Substitutions in a minibinder against a Burkholderiales DUF1579 domain-containing protein

Target sequence: MEMIEPTEEHRWLQKFVGDWITESRMPGPDGKDEVFQGRETVKAVGPYWVQCLGTGEMPGGGEATMVLTLGYNVRTKRFVGTWMGSMMTELWVYDITREASGNVLTMAVEGPNMSGDGTALYRDVIELKGNDLRTLTSHMQGPDGNWTPFMMATYTRTGT

Starting binder sequence: MTEREKRIIQTPAYKKMMKKADEAIKNDVNVEALLLGYWRYNITDRTQILFGLALKRAKKLLQ

Computed backbone of the complex, before any changes:
Amino acid sequence: MEMIEPTEEHRWLQKFVGDWITESRMPGPDGKDEVFQGRETVKAVGPYWVQCLGTGEMPGGGEATMVLTLGYNVRTKRFVGTWMGSMMTELWVYDITREASGNVLTMAVEGPNMSGDGTALYRDVIELKGNDLRTLTSHMQGPDGNWTPFMMATYTRTGT
Amino acid sequence: MTEREKRIIQTPAYKKMMKKADEAIKNDVNVEALLLGYWRYNITDRTQILFGLALKRAKKLLQ
């Protein structure tokens, strides 16, 4: 049985593999960020995919479980990915681009609109900052076309 | 206002978000970002109405 040779994009995705401690920040009503702790384990799914299984504190208590799946489709020449969380029934199916620097994924999606019917545009931006640190910043686009960040997370690789 | 909206604005959950939005306004915090941060962890048809009403009210107060 003959499989395709993994591409540079597939090998690049393997940089996510491993164990991470997470810290998520969002605006708090008193002007101080609310900070939530979590963990993420990233495993390869063959040579073409990674799956990121996270757990973390929720606002108001309890724990969420989240799954981010990332791949690269050689036929379409596109990064692909989905996100789901245990606290919602939305499946987020991203339109993904990697910036020319090679260290940033911009993951765009239409999702539920907080301020009315229809959908809003969301953008989740992942930046690799060396082998042991990455960030995720979530944005929503407002009616004026401006992007409003509403959550920032840092991921620090755990030592072994 | 629909009957569903009338019920939602009477809930403790709405009143809690309204108080957070009011505090955010007093402290010059971006109220849309604050509400969205909470709503992302609890997206349903009901909470869309709840958070949408809270945001609309906050935007009127900021005018």

All structures and binding effects described here are computed predictions, and none has been measured.

Mutant 1. K20->V and Y38->V together rank worse than the starting design, which remains the reference. In binder helix 2, valine touches target P29 as the lysine does. In helix 3, V38 retains target P59 but gives up the tyrosine's packing on target M26 and hydrogen bond to target E34. Those losses may contribute, though the cost cannot be assigned to either substitution.

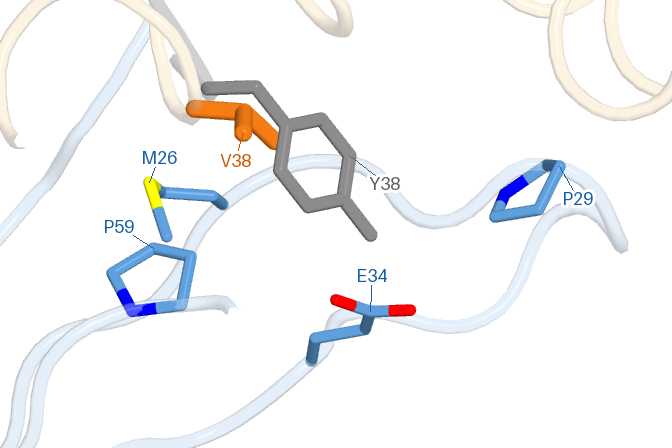
Y38->V beside target M26, P29, E34 and P59, with the old side chain in gray, the new one in orange and target residues in blue. Each close-up shows one of several predicted models, with close polar atoms joined by dashes; the text follows the consensus of the predictions, so the two can differ.

Mutant 2. With W39->I, the modelled interaction gets much weaker, and the substitution is dropped. The helix 3 tryptophan lies against target P112, N113 and M114, whereas isoleucine reaches only M114. A short, branched side chain probably cannot cover this stretch as a flat aromatic ring does.

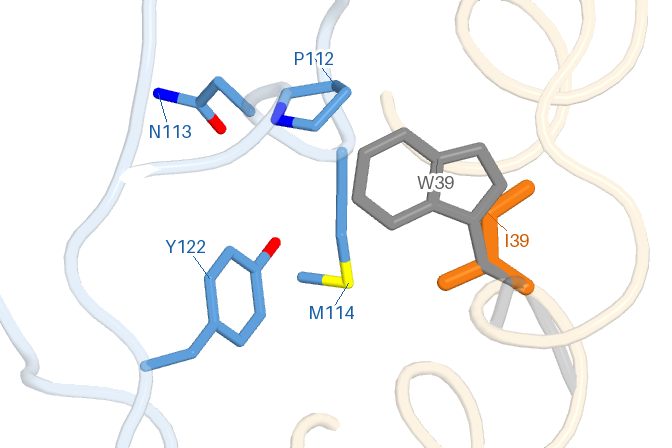
W39->I with target P112, N113, M114 and Y122.

Mutant 3. K20->Q plus L34->M ranks about level with the reference, which stays. Glutamine preserves the contact with target P29. In helix 3, methionine also keeps P29 while trading target G28 for P27. Exchanging one nonpolar side chain for another of similar size seems acceptable beside these prolines.

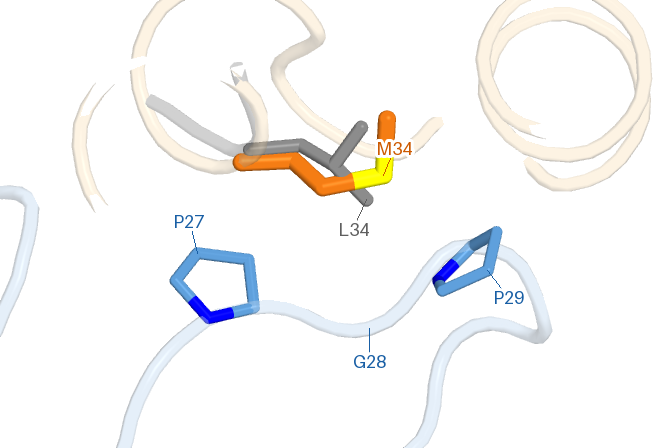
L34->M with target P27, G28 and P29.

Mutant 4. The pair E23->G and G37->D ranks worse and is not kept. Glycine in helix 2 only grazes target P29, where glutamate rests on both P29 and D30. Aspartate in helix 3 makes fuller contact with target M26 and F150 than the glycine it replaces, while binder Y38 loses M26. Lost packing, or a charge against nonpolar side chains, could be responsible.

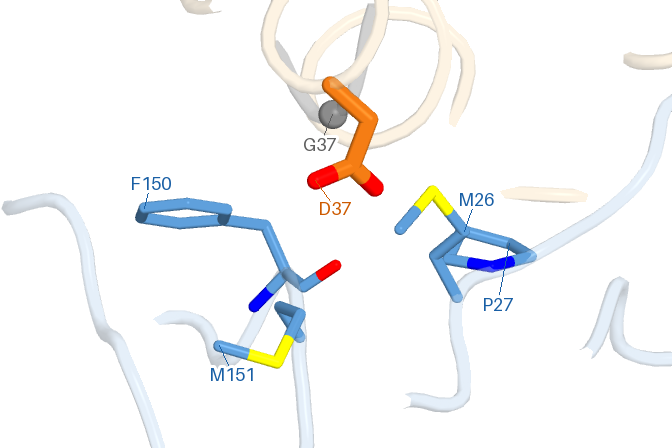
G37->D with target M26, P27, F150 and M151.

Mutant 5. L35->N with R40->Y ranks far worse, leaving the reference unchanged. In the reference, these helix 3 positions contact target M114 and F150, respectively. The mutant yields no reliable bound structure, so its contacts cannot be read. Asparagine is a poorer chemical match for methionine than leucine is, but the tyrosine could equally be the cause.

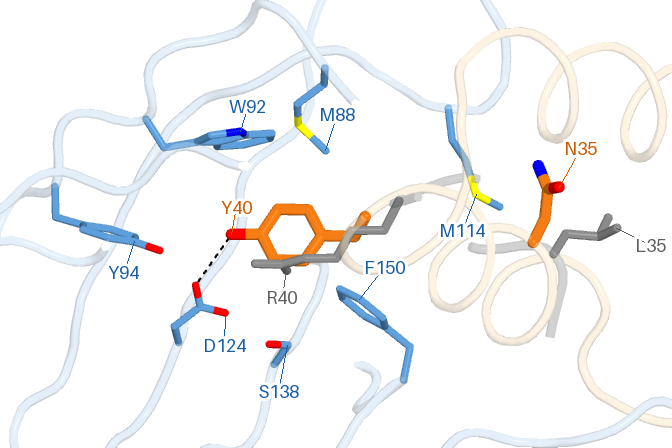
R40->Y and L35->N with target residues including W92, M114, D124 and F150.

Mutant 6. E23->M and R46->E make the modelled interaction stronger, and this mutant becomes the reference. Methionine contacts the same target residues as glutamate, P29 and D30, plausibly suiting the proline ring better while removing a negative charge near the aspartate. Position 46, in helix 4, has no persistent target contact with either side chain. Elsewhere, binder Y38 gains target G60 and binder R40 gains target W92. Position 23 offers the more direct explanation, but neither substitution is tested alone.

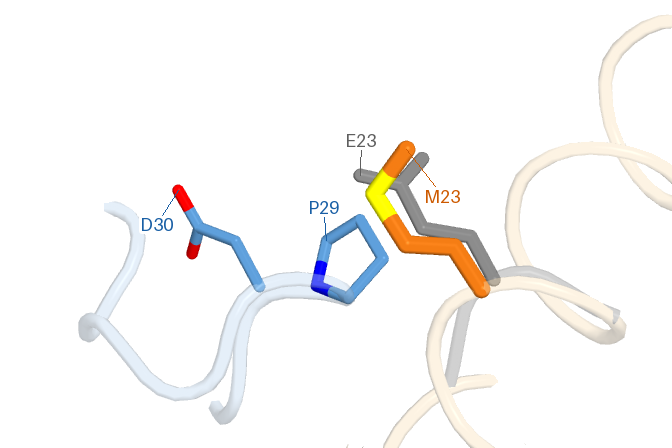
E23->M with target P29 and D30.

Mutant 7. Combining A33->G with Q48->L ranks far worse, so neither is carried forward. In helix 3, the alanine's packing on target F150 shrinks to a marginal touch. In helix 4, glutamine hydrogen-bonds to the backbone of target N113 and M114; leucine has no polar group for this and rests on target G116 instead. Both losses could matter.

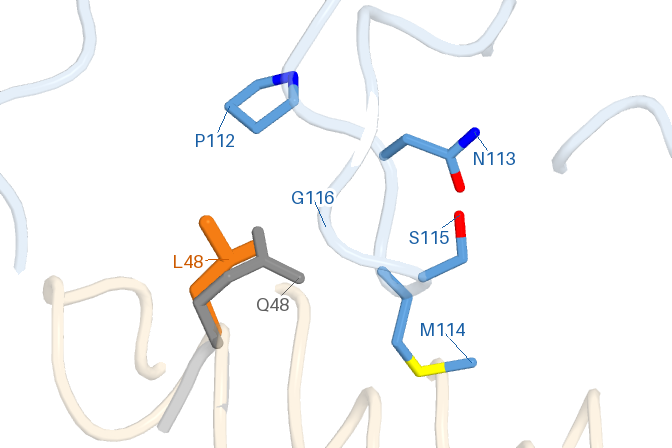
Q48->L with target P112 through G116.

Mutant 8. G37->A leaves the ranking essentially unchanged, and the reference keeps its glycine. That glycine skims target M26, P59, F150 and M151, while alanine settles against M26. There appears to be room for a methyl group, with no clear reward for adding it.

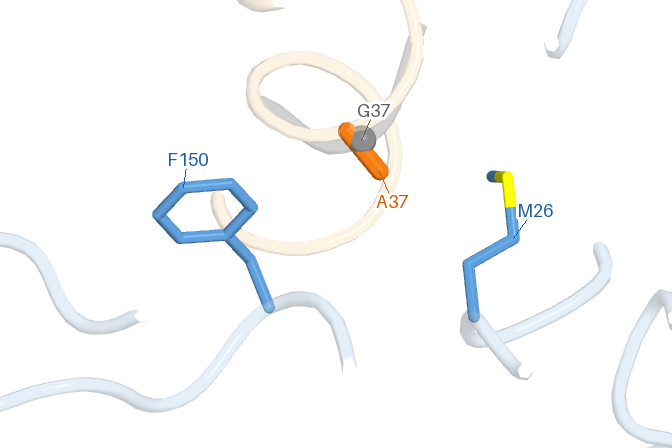
G37->A with target M26 and F150.

Mutant 9. Q48->A weakens the modelled interaction and is set aside. Alanine only brushes target N113, M114 and G116, and the glutamine's hydrogen bonds to the target backbone disappear. Binder L55 also loses target S115. Because this substitution comes alone, it suggests that the long polar side chain helps hold this target loop, consistent with mutant 7.

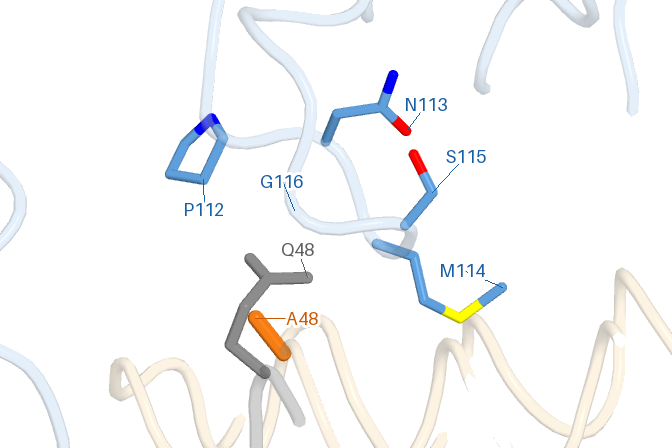
Q48->A with target P112 through G116.

Mutant 10. A24->I ranks far worse, and alanine stays. This helix 2 residue sits directly against target P29, and with isoleucine the complex has no dependable predicted arrangement. A bulky, branched side chain may block that close approach or disturb the binder's own packing.

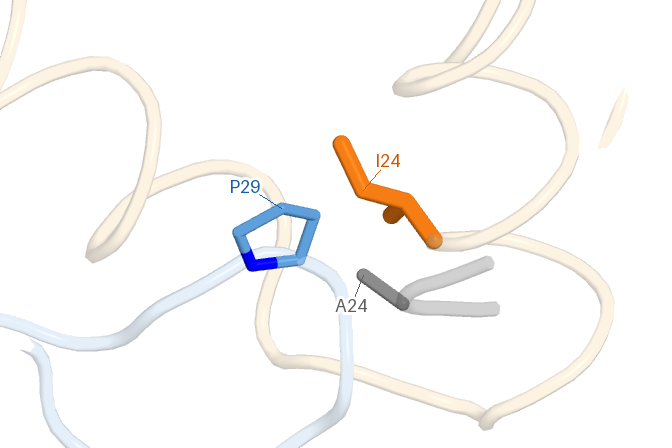
A24->I with target P29.

Mutant 11. After L34->G and Y38->F, the modelled interaction is much weaker, and both are discarded. No trustworthy placement of the binder emerges. Glycine removes the side chain that covers target G28 and P29, and may loosen helix 3. Phenylalanine keeps the ring but lacks the hydroxyl that bonds to target E34. Their separate effects are unknown.

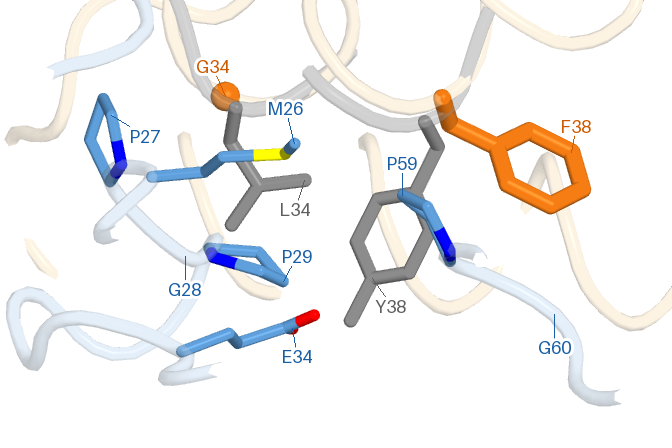
Y38->F and L34->G with target residues including M26, G28, P29, E34 and P59.

Mutant 12. W39->F ranks better and becomes the new reference. Unlike the isoleucine of mutant 2, phenylalanine retains the tryptophan's contacts with target P112, N113 and M114. Nearby, binder L36, R40 and Y41 gain target T148, Y122 and P59, respectively, although other contacts go, including binder Q48's hydrogen bond to target M114. The smaller aromatic ring may let helix 3 seat more comfortably, but the unchanged partners at position 39 do not themselves explain the gain.

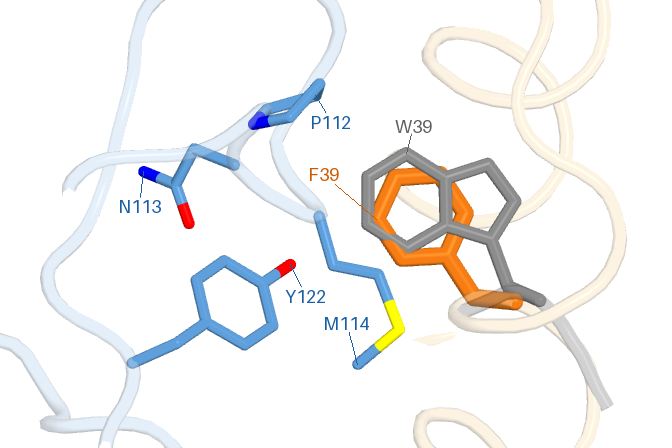
W39->F with target P112, N113, M114 and Y122.

Mutant 13. Y41->F with Q63->K makes no appreciable difference to the ranking, so the reference stands. In helix 3, phenylalanine holds on to target P59 and M151 but loses W83, suggesting that the tyrosine hydroxyl is dispensable. Position 63, at the binder's C-terminus, has no lasting target contact before or after.

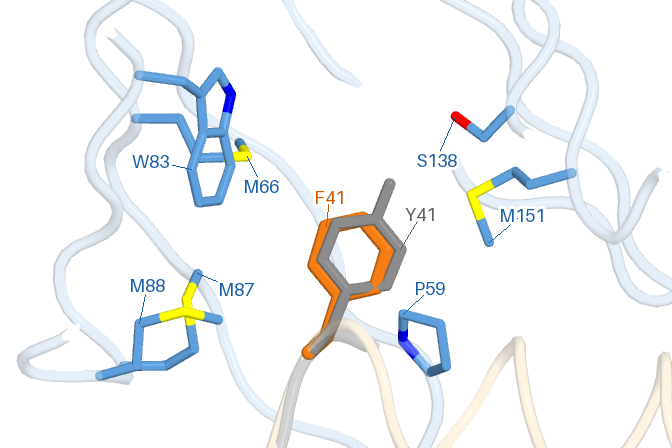
Y41->F with target residues including P59, W83 and M151.

Mutant 14. E32->Q and F39->Y give a weaker modelled interaction and are not adopted. Position 32, in helix 3, meets the target only lightly either way. Tyrosine keeps phenylalanine's partners, target P112, N113 and M114, but binder Q48 loses its hydrogen bonds with target G116 and D117. The added hydroxyl may shift this loop, though an effect of removing the charge at position 32 cannot be excluded.

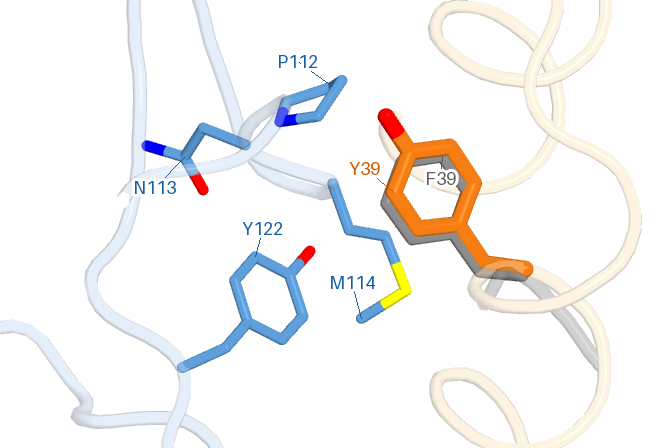
F39->Y with target P112, N113, M114 and Y122.

Mutant 15. A33->I together with Y38->W ranks far worse, and the reference is retained. Isoleucine adds target T148 to the alanine's partners, P27 and F150. Tryptophan keeps target P59 and G60 but loses M26 and the hydrogen bond to target E34. Binder R40 forms a salt bridge with target D124, while binder L36 and Y41 lose target T148 and M151, respectively. The extra bulk at either position may displace helix 3.

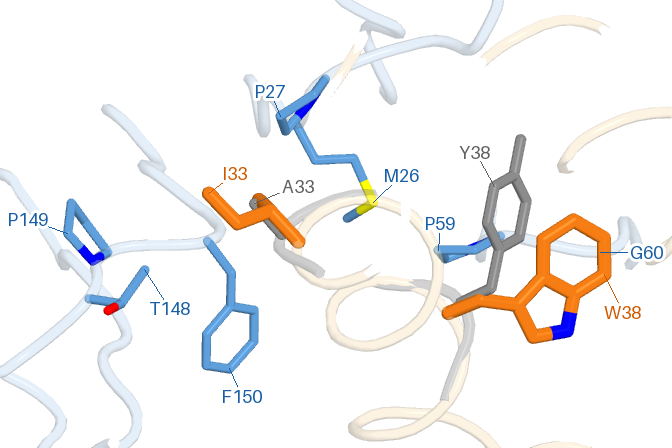
Y38->W and A33->I with target residues including M26, P27, P59, T148 and F150.

Mutant 16. Y38->S plus Y41->F ranks about the same as the reference and does not replace it. Serine keeps only a faint contact with target P59, losing M26, G60 and the hydrogen bond to target E34. Binder F41 now reaches target M26, perhaps compensating. Binder Y38 is therefore not essential in this setting, which cautions against blaming its lost contacts alone for mutants 1, 11 and 15.

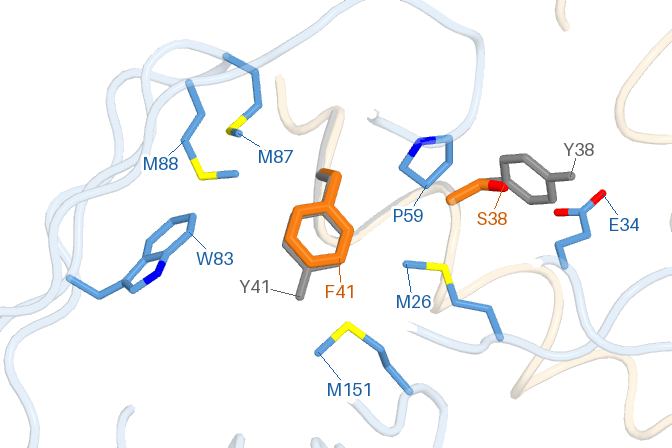
Y41->F and Y38->S with target residues including M26, E34, P59 and M151.

Mutant 17. With K20->Y and I43->F, the modelled interaction gets much weaker, and neither is kept. Tyrosine contacts target P29, as lysine does. In the binder loop between helices 3 and 4, phenylalanine adds target M88 and E90 to the isoleucine's partners, W92 and P112. Meanwhile, binder Q48 loses its hydrogen bonds with target G116 and D117. The larger ring may push helix 4 out of position, although K20->Y could also contribute.

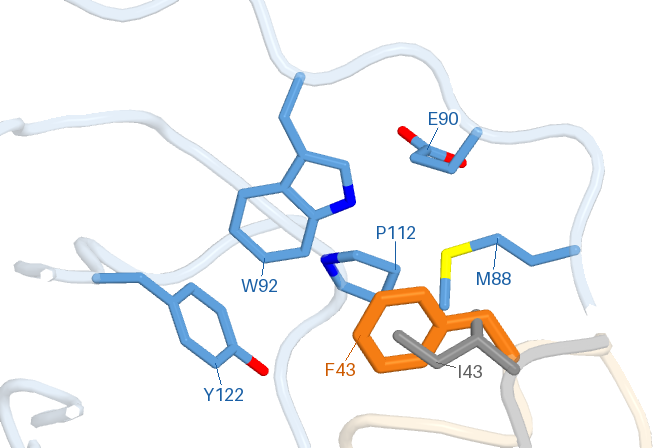
I43->F with target M88, E90, W92, P112 and Y122.

The best design overall is mutant 12, which carries E23->M, W39->F and R46->E and ranks far better than the starting design, with a confidently predicted interface.

Final binder sequence: MTEREKRIIQTPAYKKMMKKADMAIKNDVNVEALLLGYFRYNITDETQILFGLALKRAKKLLQ

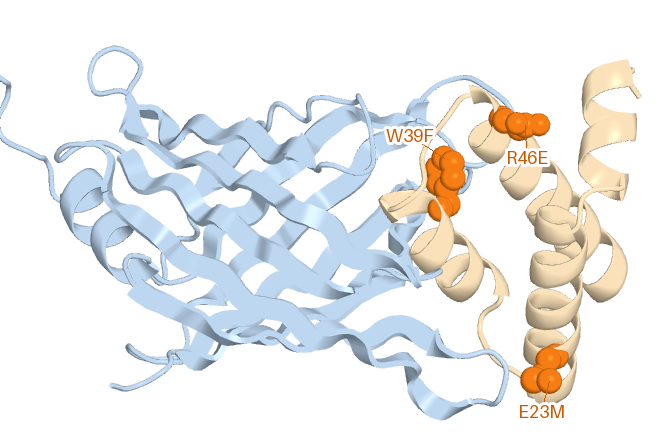
The whole final complex, with the target in pale blue, the binder in pale orange and side chains that differ from the start as orange spheres.

Against this target, the predictions favor a largely nonpolar helix 3, supported by contacts with a target loop on either side. On the loop from target P112 to G118, the clearest preferences are an aromatic ring at binder position 39, with phenylalanine the best tried, and glutamine at 48 to hydrogen-bond with the backbone. Binder L35, L36, F51 and L55 supply nonpolar cover for target M114, though none is tested alone.

At target P29 and D30, the predictions favor a small residue at binder position 24 and leucine or methionine at 34, with binder N27 hydrogen-bonding to the backbone. Methionine at 23 is favored as a pair with glutamate at 46. Across the target's strands, the best design keeps alanine at 33 and arginine at 40 against target F150, an aromatic ring at 41 against target M151, and isoleucine at 43 against target W92. Position 37 accepts glycine or alanine, and position 38 tolerates serine when 41 is phenylalanine.

The clearest things to avoid are isoleucine at binder position 24 or 39 and alanine at 48. Paired substitutions also argue, less certainly, against glycine at 23, 33 or 34, aspartate at 37, asparagine at 35, tyrosine at 39 or 40, and added bulk at 20, 33, 38 or 43. Touching more target residues does not by itself make the modelled interaction stronger.